Designing a minibinder against a bacterial ABM domain-containing protein

The target is an ABM domain-containing protein from bacteria.

Target sequence: MIRLRGHMICTTADECAAVLAHVAEHTRLSRAEPGCLSFEVTPTDDPMMFEVMETFRSRDDFNAHQTRTRASRWFEATRNVLRDFRVEDLRN

Starting binder: SKIVKQRIKKIKELAAKPKPKKKEVVNFLQLSRILIRNPEEVEEKYLKELLGYLKIMLKKAKAQPSISESIVEILEDFIERAKELIKEKKANQ

This is the structural model for those sequences.
């Protein structure tokens, strides 16, 4: 199981607006992917920061998600947002 | 400008903290990115100050296990971009 967690860190109001405008569709599409076990982008107490938590069944499923994401309207709209992410292999 | 000077002052204050918390490093990154993304509004002297503060913060971030490798990589990218912007300012004189 692969887990991505961390924060999206906006610098401007336009960056925040881009996240808010596109996050619902990105969330829907991500949750519909084979091997996506969970996917959340949630507000924090800082209006410029969003918490991100994602889990995938396998490394291949995570890689497929990353490939789709980099080609998406979501990434085009939010590409300048700083991403403080950590990817972990959760071996139980 | 006055806004740039105010941002540099806050960046300096954050860089001066001996053991900055993650929240303080994030705030430092946000302020630094504004200057890097709007270099036409930033005098060369302030870009040079920013470069110095970025190097200080990078050293502190590397010394703290609680600061993610992702943040260290962002700081390294900002350092390289600041160096490029300083060269561009000199080339346009």
């Amino acid at each position: 199981m692969i887990r991505l967690r961390g924060h999206m860190i906006c610098t401007t109001a336009d960056e925040c607006a881009a996240v808010l405008a596109h996050v619902a569709e990105h969330t829907r599409l991500s949750r519909a992917e084979p091997g996506c076990l969970s996917f959340e982008v949630t507000p924090t107490d800082d209006p410029m920061m969003f918490e991100v938590m994602e889990t995938f069944r396998s490394r291949d499923d995570f890689n497929a998600h990353q490939t789709r994401t980099r080609a998406s309207r979501w990434f085009e709209a939010t590409r300048n947002v700083l991403r403080d992410f950590r990817v972990e292999d959760l071996r139980n | 400008s006055k806004i740039v000077k105010q941002r540099i002052k806050k960046i300096k204050e954050l860089a001066a903290k001996p053991k900055p918390k993650k929240k303080e490093v994030v705030n430092f990154l946000q302020l630094s990115r504004i200057l890097i993304r709007n270099p036409e509004e930033v005098e060369e002297k302030y870009l040079k100050e920013l470069l110095g503060y970025l190097k200080i913060m990078l050293k502190k971030a590397k010394a703290q296990p609680s600061i993610s490798e992702s943040i260290v990589e962002i700081l390294e990218d900002f350092i390289e971009r600041a160096k490029e912007l300083i060269k561009e300012k000199k080339a346009n004189q």

All structures and outcomes here are computed predictions, with designs ranked by a score and nothing measured.

1. Binder Ser70, in helix 4, hydrogen-bonds to the backbone of target Arg83 and rests against target Asp84. What happens on changing serine 70 to alanine? The substitution is predicted to weaken binding greatly, and the start remains the running best. The variant cannot be placed reliably on the target, but alanine has no hydroxyl, so the missing hydrogen bond is a likely cause.

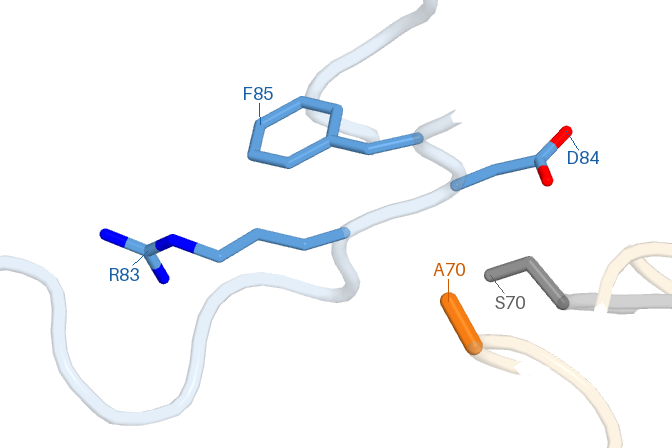
Serine 70 to alanine near target Arg83, Asp84 and Phe85, with the old side chain gray, the new one orange and target residues blue. Only one of the repeated predictions is pictured each time, with dashes for its possible hydrogen bonds; the text follows the consensus of the predictions, so the two can differ.

2. In helix 2, binder Arg33 lies against the target's Thr11 and Leu82 and hydrogen-bonds to its Asn80 backbone. How does arginine 33 to methionine fare? It ranks worse and is dropped. Its contacts are uncertain, though methionine probably suffers from offering length without a charge or a hydrogen-bond donor.

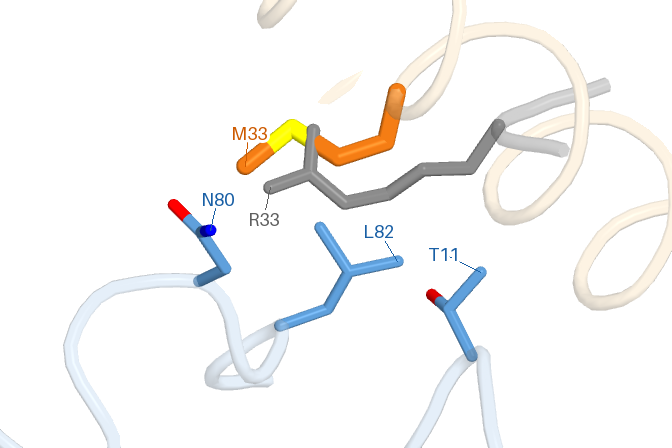
Arginine 33 to methionine, with target Thr11, Asn80 and Leu82.

3. What about arginine 33 to lysine, replacing the same partner of target Thr11, Asn80 and Leu82? The predicted gain is large, and this design becomes the running best. Lys33 keeps the Asn80 backbone bond and the Thr11 contact, adding a hydrogen bond to Thr11 and a salt bridge to target Glu15. Binder Ile74 also takes over from binder Phe78 against Leu82. The shorter lysine seems to put its charge where these polar target groups can share it.

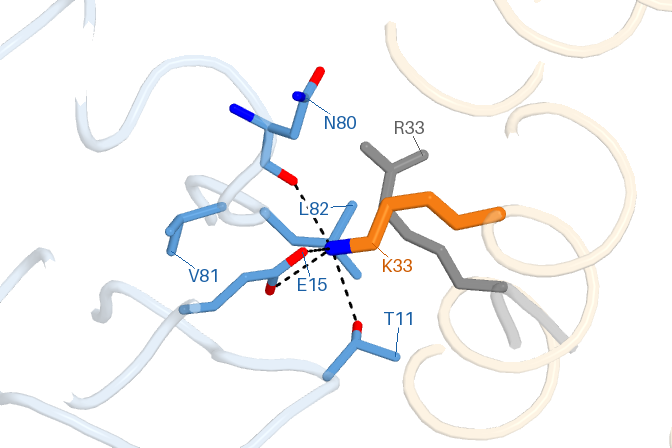
Arginine 33 to lysine, with target Thr11, Glu15, Asn80 and Leu82.

4. Binder Gln30 hydrogen-bonds to the backbone of target Cys10 and touches target Thr11. Where does glutamine 30 to valine rank? It is far inferior by the score and is not kept. No dependable bound structure emerges, but a short, nonpolar side chain cannot make that bond, which may explain the loss.

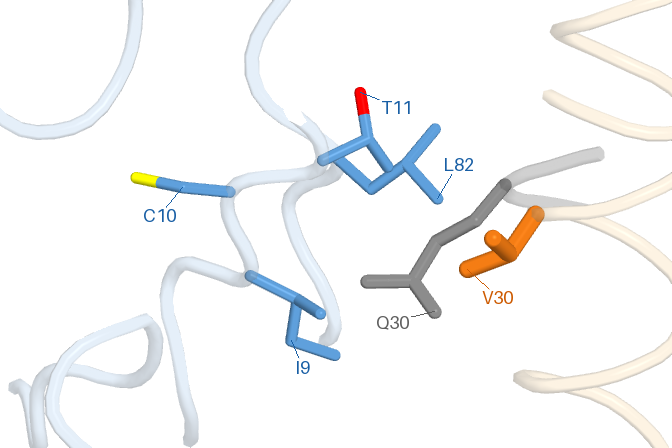
Glutamine 30 to valine, with target Ile9, Cys10, Thr11 and Leu82.

5. Binder Ile34 also sits against target Thr11. What does isoleucine 34 to leucine do? Predicted binding is essentially unchanged, so Ile34 stays. Leucine makes the same contact, suggesting that either branching pattern fits here.

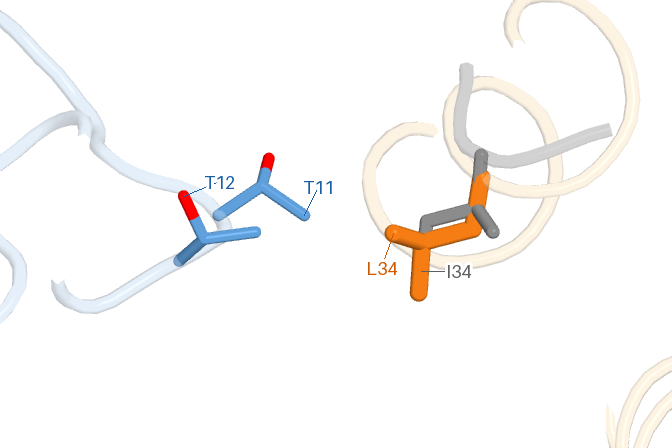
Isoleucine 34 to leucine, with target Thr11 and Thr12.

6. From a binder loop, Ser68 hydrogen-bonds to target Asp84 and leans on target Arg86. What follows from serine 68 to tyrosine? The predicted effect is strongly negative, and serine is retained. The variant's placement is too uncertain to read contacts from. Tyrosine also has a hydroxyl, but carries it on a ring that may be too bulky for this spot.

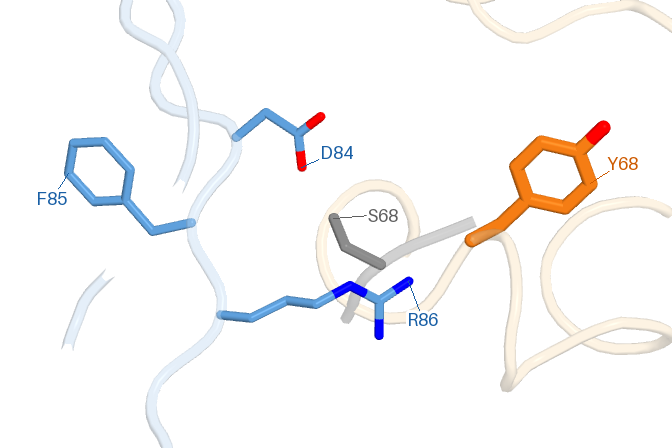
Serine 68 to tyrosine, overlaid on the earlier design's pose, with target Asp84, Phe85 and Arg86.

7. Binder Arg37, in helix 2, touches and hydrogen-bonds to target Asn80. How does a charge reversal, arginine 37 to glutamate, turn out? It is predicted to strengthen binding and joins Lys33 in the running best. Glu37 gives up the Asn80 contacts and sits near target Glu15, another negative charge. Binder Phe78 returns to target Leu82, while Lys33 loses its hydrogen bond to target Thr11. Since like charges normally repel, these contacts do not readily explain the gain.

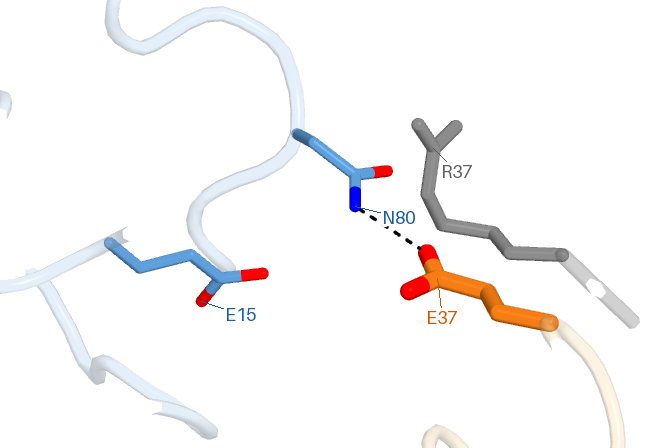
Arginine 37 to glutamate, with target Glu15 and Asn80.

8. Binder Ser70 still touches target Asp84, but now hydrogen-bonds to the backbone of target Phe85. What does serine 70 to alanine do in this setting? The design again ranks far worse and is set aside. Alanine stays against Asp84, but the backbone bond disappears, as does the contact between binder Ile74 and target Leu82. Both alanine designs point to the hydroxyl as an anchor on this target strand.

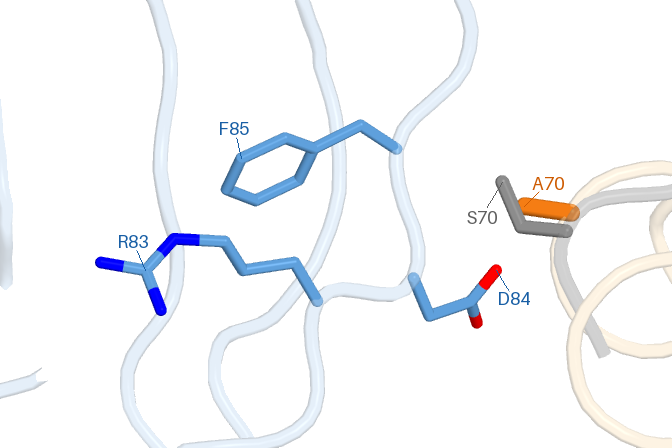
Serine 70 to alanine, with target Arg83, Asp84 and Phe85.

9. Binder Lys33 now lies along the target's Thr11 and Leu82, pairs with its Glu15 and bonds to its Asn80 backbone. What is the effect of lysine 33 to histidine? A large predicted loss leaves the running best as it is. There is no trustworthy model of this complex, but histidine is shorter and mostly neutral, so it is unlikely to sustain the salt bridge.

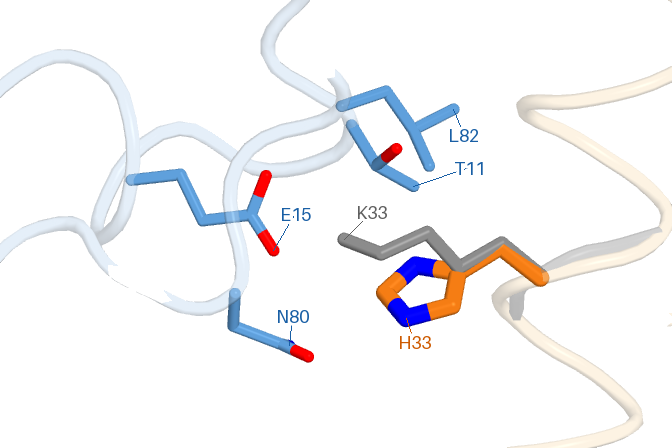
Lysine 33 to histidine, overlaid on the earlier design's pose, with target Thr11, Glu15, Asn80 and Leu82.

10. In helix 4, binder Ile71 presses against target Asp84. How does isoleucine 71 to arginine compare? It ranks far worse, so isoleucine remains. A positive charge beside an aspartate might look attractive, yet the prediction settles on no reliable arrangement. Perhaps the long side chain crowds the other binder residues around Asp84.

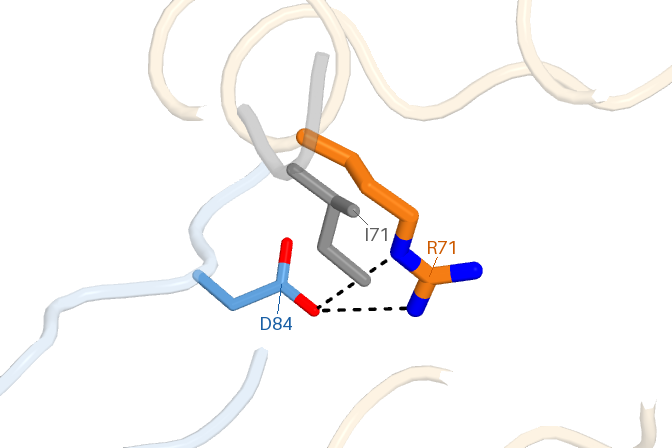
Isoleucine 71 to arginine, with target Asp84.

11. Given binder Lys33's contacts with target Thr11, Glu15, Asn80 and Leu82, what comes of lysine 33 to threonine? Binding is predicted to weaken sharply, and lysine stays. Threonine reaches only Thr11. Binder Glu37 trades its closeness to Glu15 for contact with Asn80, and binder Phe78 leaves Leu82. Taken together, the variants suggest that position 33 needs both reach and positive charge.

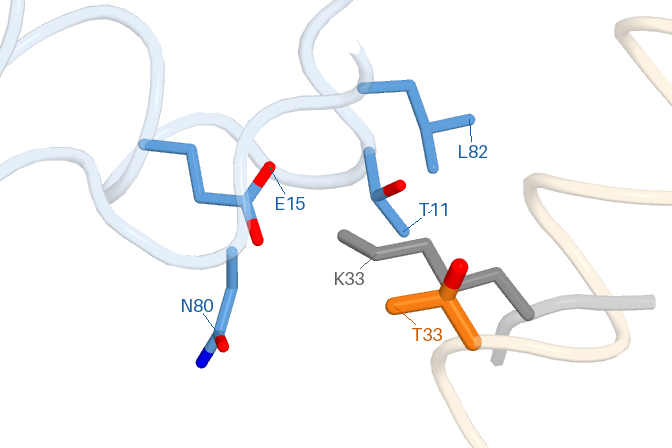
Lysine 33 to threonine, with target Thr11, Glu15, Asn80 and Leu82.

12. In the running best, binder Ser68 hydrogen-bonds to target Asp84. Where does serine 68 to asparagine land? The design is inferior by the score and is not carried forward. Asparagine keeps that bond, adds another to the backbone of target Phe85 and touches target Arg86, while binder Lys33 regains its bond to target Thr11. These added contacts do not account for the loss; the loop may simply suit a smaller residue.

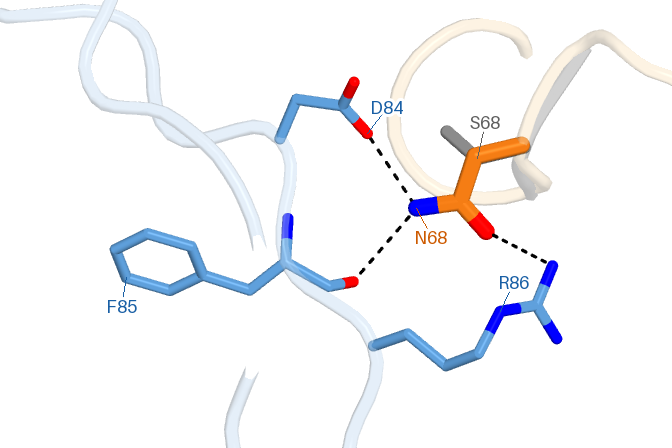
Serine 68 to asparagine, with target Asp84, Phe85 and Arg86.

13. Binder Lys22, in helix 2, forms a salt bridge with target Asp84. What happens with lysine 22 to tyrosine? This design is superior by the score and becomes the running best. Tyr22 hydrogen-bonds to target His7 and Asp84 and lies against both, as well as target Met49. Binder Val26 also picks up Met49, while target Arg86 gains a contact with binder Ser68 and a hydrogen bond to the backbone of binder Ser66. The ring's broad surface and polar tip probably outweigh the lost charge pair.

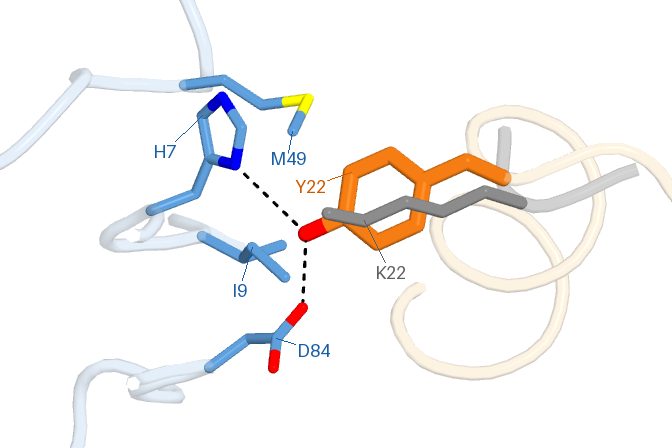
Lysine 22 to tyrosine, with target His7, Ile9, Met49 and Asp84.

14. Binder Ile74, in helix 4, nestles against target Leu82. How does isoleucine 74 to arginine do? The predicted effect is negative, and Ile74 is kept. Arginine only grazes Leu82, binder Tyr22 loses target Met49, and the hydrogen bond from binder Ser70 shifts along the target backbone from Phe85 to Arg83. Leu82 appears to prefer a hydrophobic neighbor here.

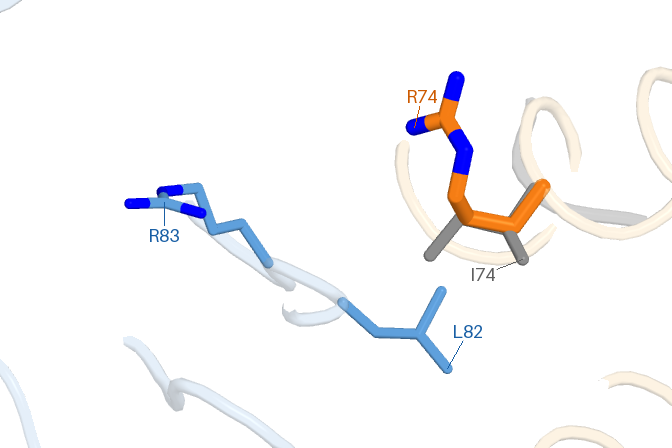
Isoleucine 74 to arginine, with target Leu82 and Arg83.

15. Binder Arg7, in helix 1, has no consistent contact with the target. What results from arginine 7 to tyrosine? The design ranks about level with the running best, which stands. Tyrosine finds no lasting partner either, presumably because the position lies outside the interface.

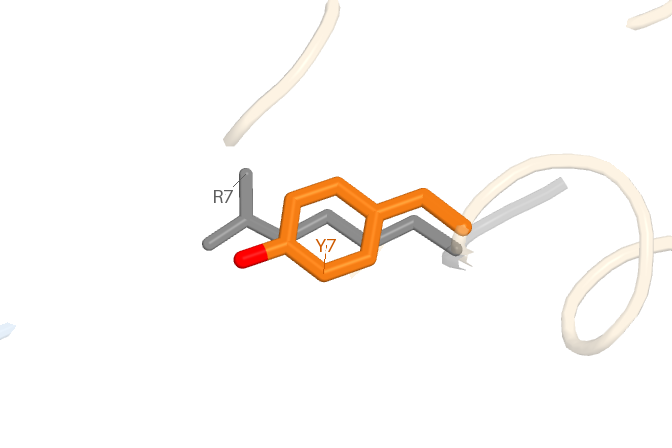
Arginine 7 to tyrosine, with no target residue near enough to draw.

16. Binder Lys9, in the same helix, also lacks a stable target partner. What does lysine 9 to glutamate bring? The predicted effect is neutral, and the substitution is not adopted. Glutamate does not engage the target, and is probably too distant for the reversed charge to matter.

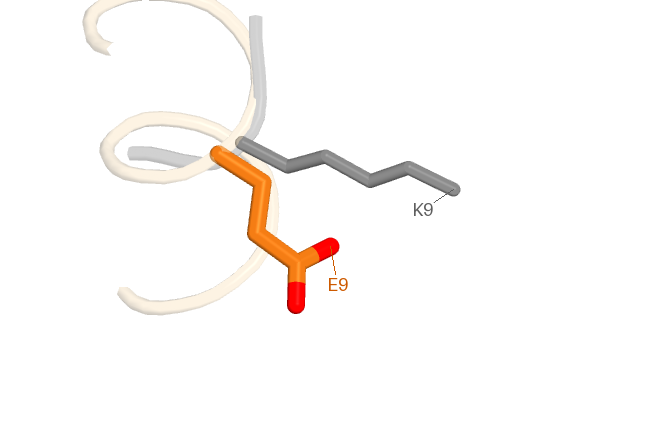
Lysine 9 to glutamate, with no target residue close enough to show.

The best overall is design 13, which carries Tyr22, Lys33 and Glu37. It ranks far better than the start, and its interface is predicted with confidence.

Best binder: SKIVKQRIKKIKELAAKPKPKYKEVVNFLQLSKILIENPEEVEEKYLKELLGYLKIMLKKAKAQPSISESIVEILEDFIERAKELIKEKKANQ

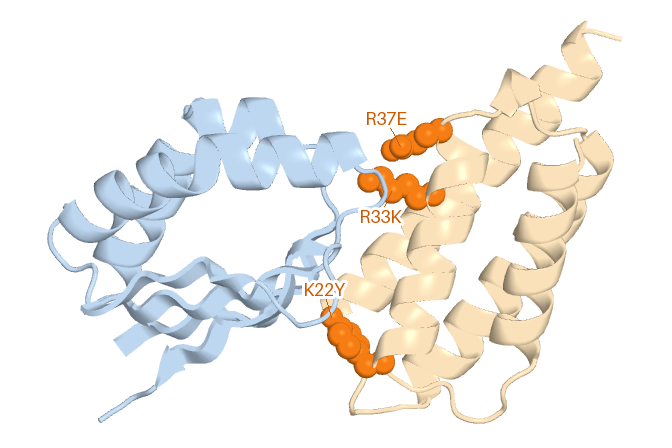
The whole final complex, with the target pale blue, the binder pale orange and side chains that differ from the start as orange spheres.

In binder helix 2, the predictions favor tyrosine at 22, spanning target His7, Met49 and Asp84, and glutamine at 30, bonded to the backbone of target Cys10. At 33 they favor lysine, which links target Glu15 to the backbone of target Asn80. Position 34 accepts isoleucine or leucine. Glutamate outranks arginine at 37 for unclear reasons, though in the best design it hydrogen-bonds to Asn80. Binder Lys23 pairs with target Asp46 and binder Val26 covers target Ile9 and Met49, but neither is varied.

Along the target strand from Leu82 to Arg86, the predictions favor small hydroxyl-bearing serines at binder positions 68 and 70 and hydrophobic isoleucines at 71 and 74, with the untested binder Phe78 also meeting Leu82. They argue against enlarging 68, removing the hydroxyl at 70, placing arginine at 71 or 74, and putting short or nonpolar side chains at 30 or 33.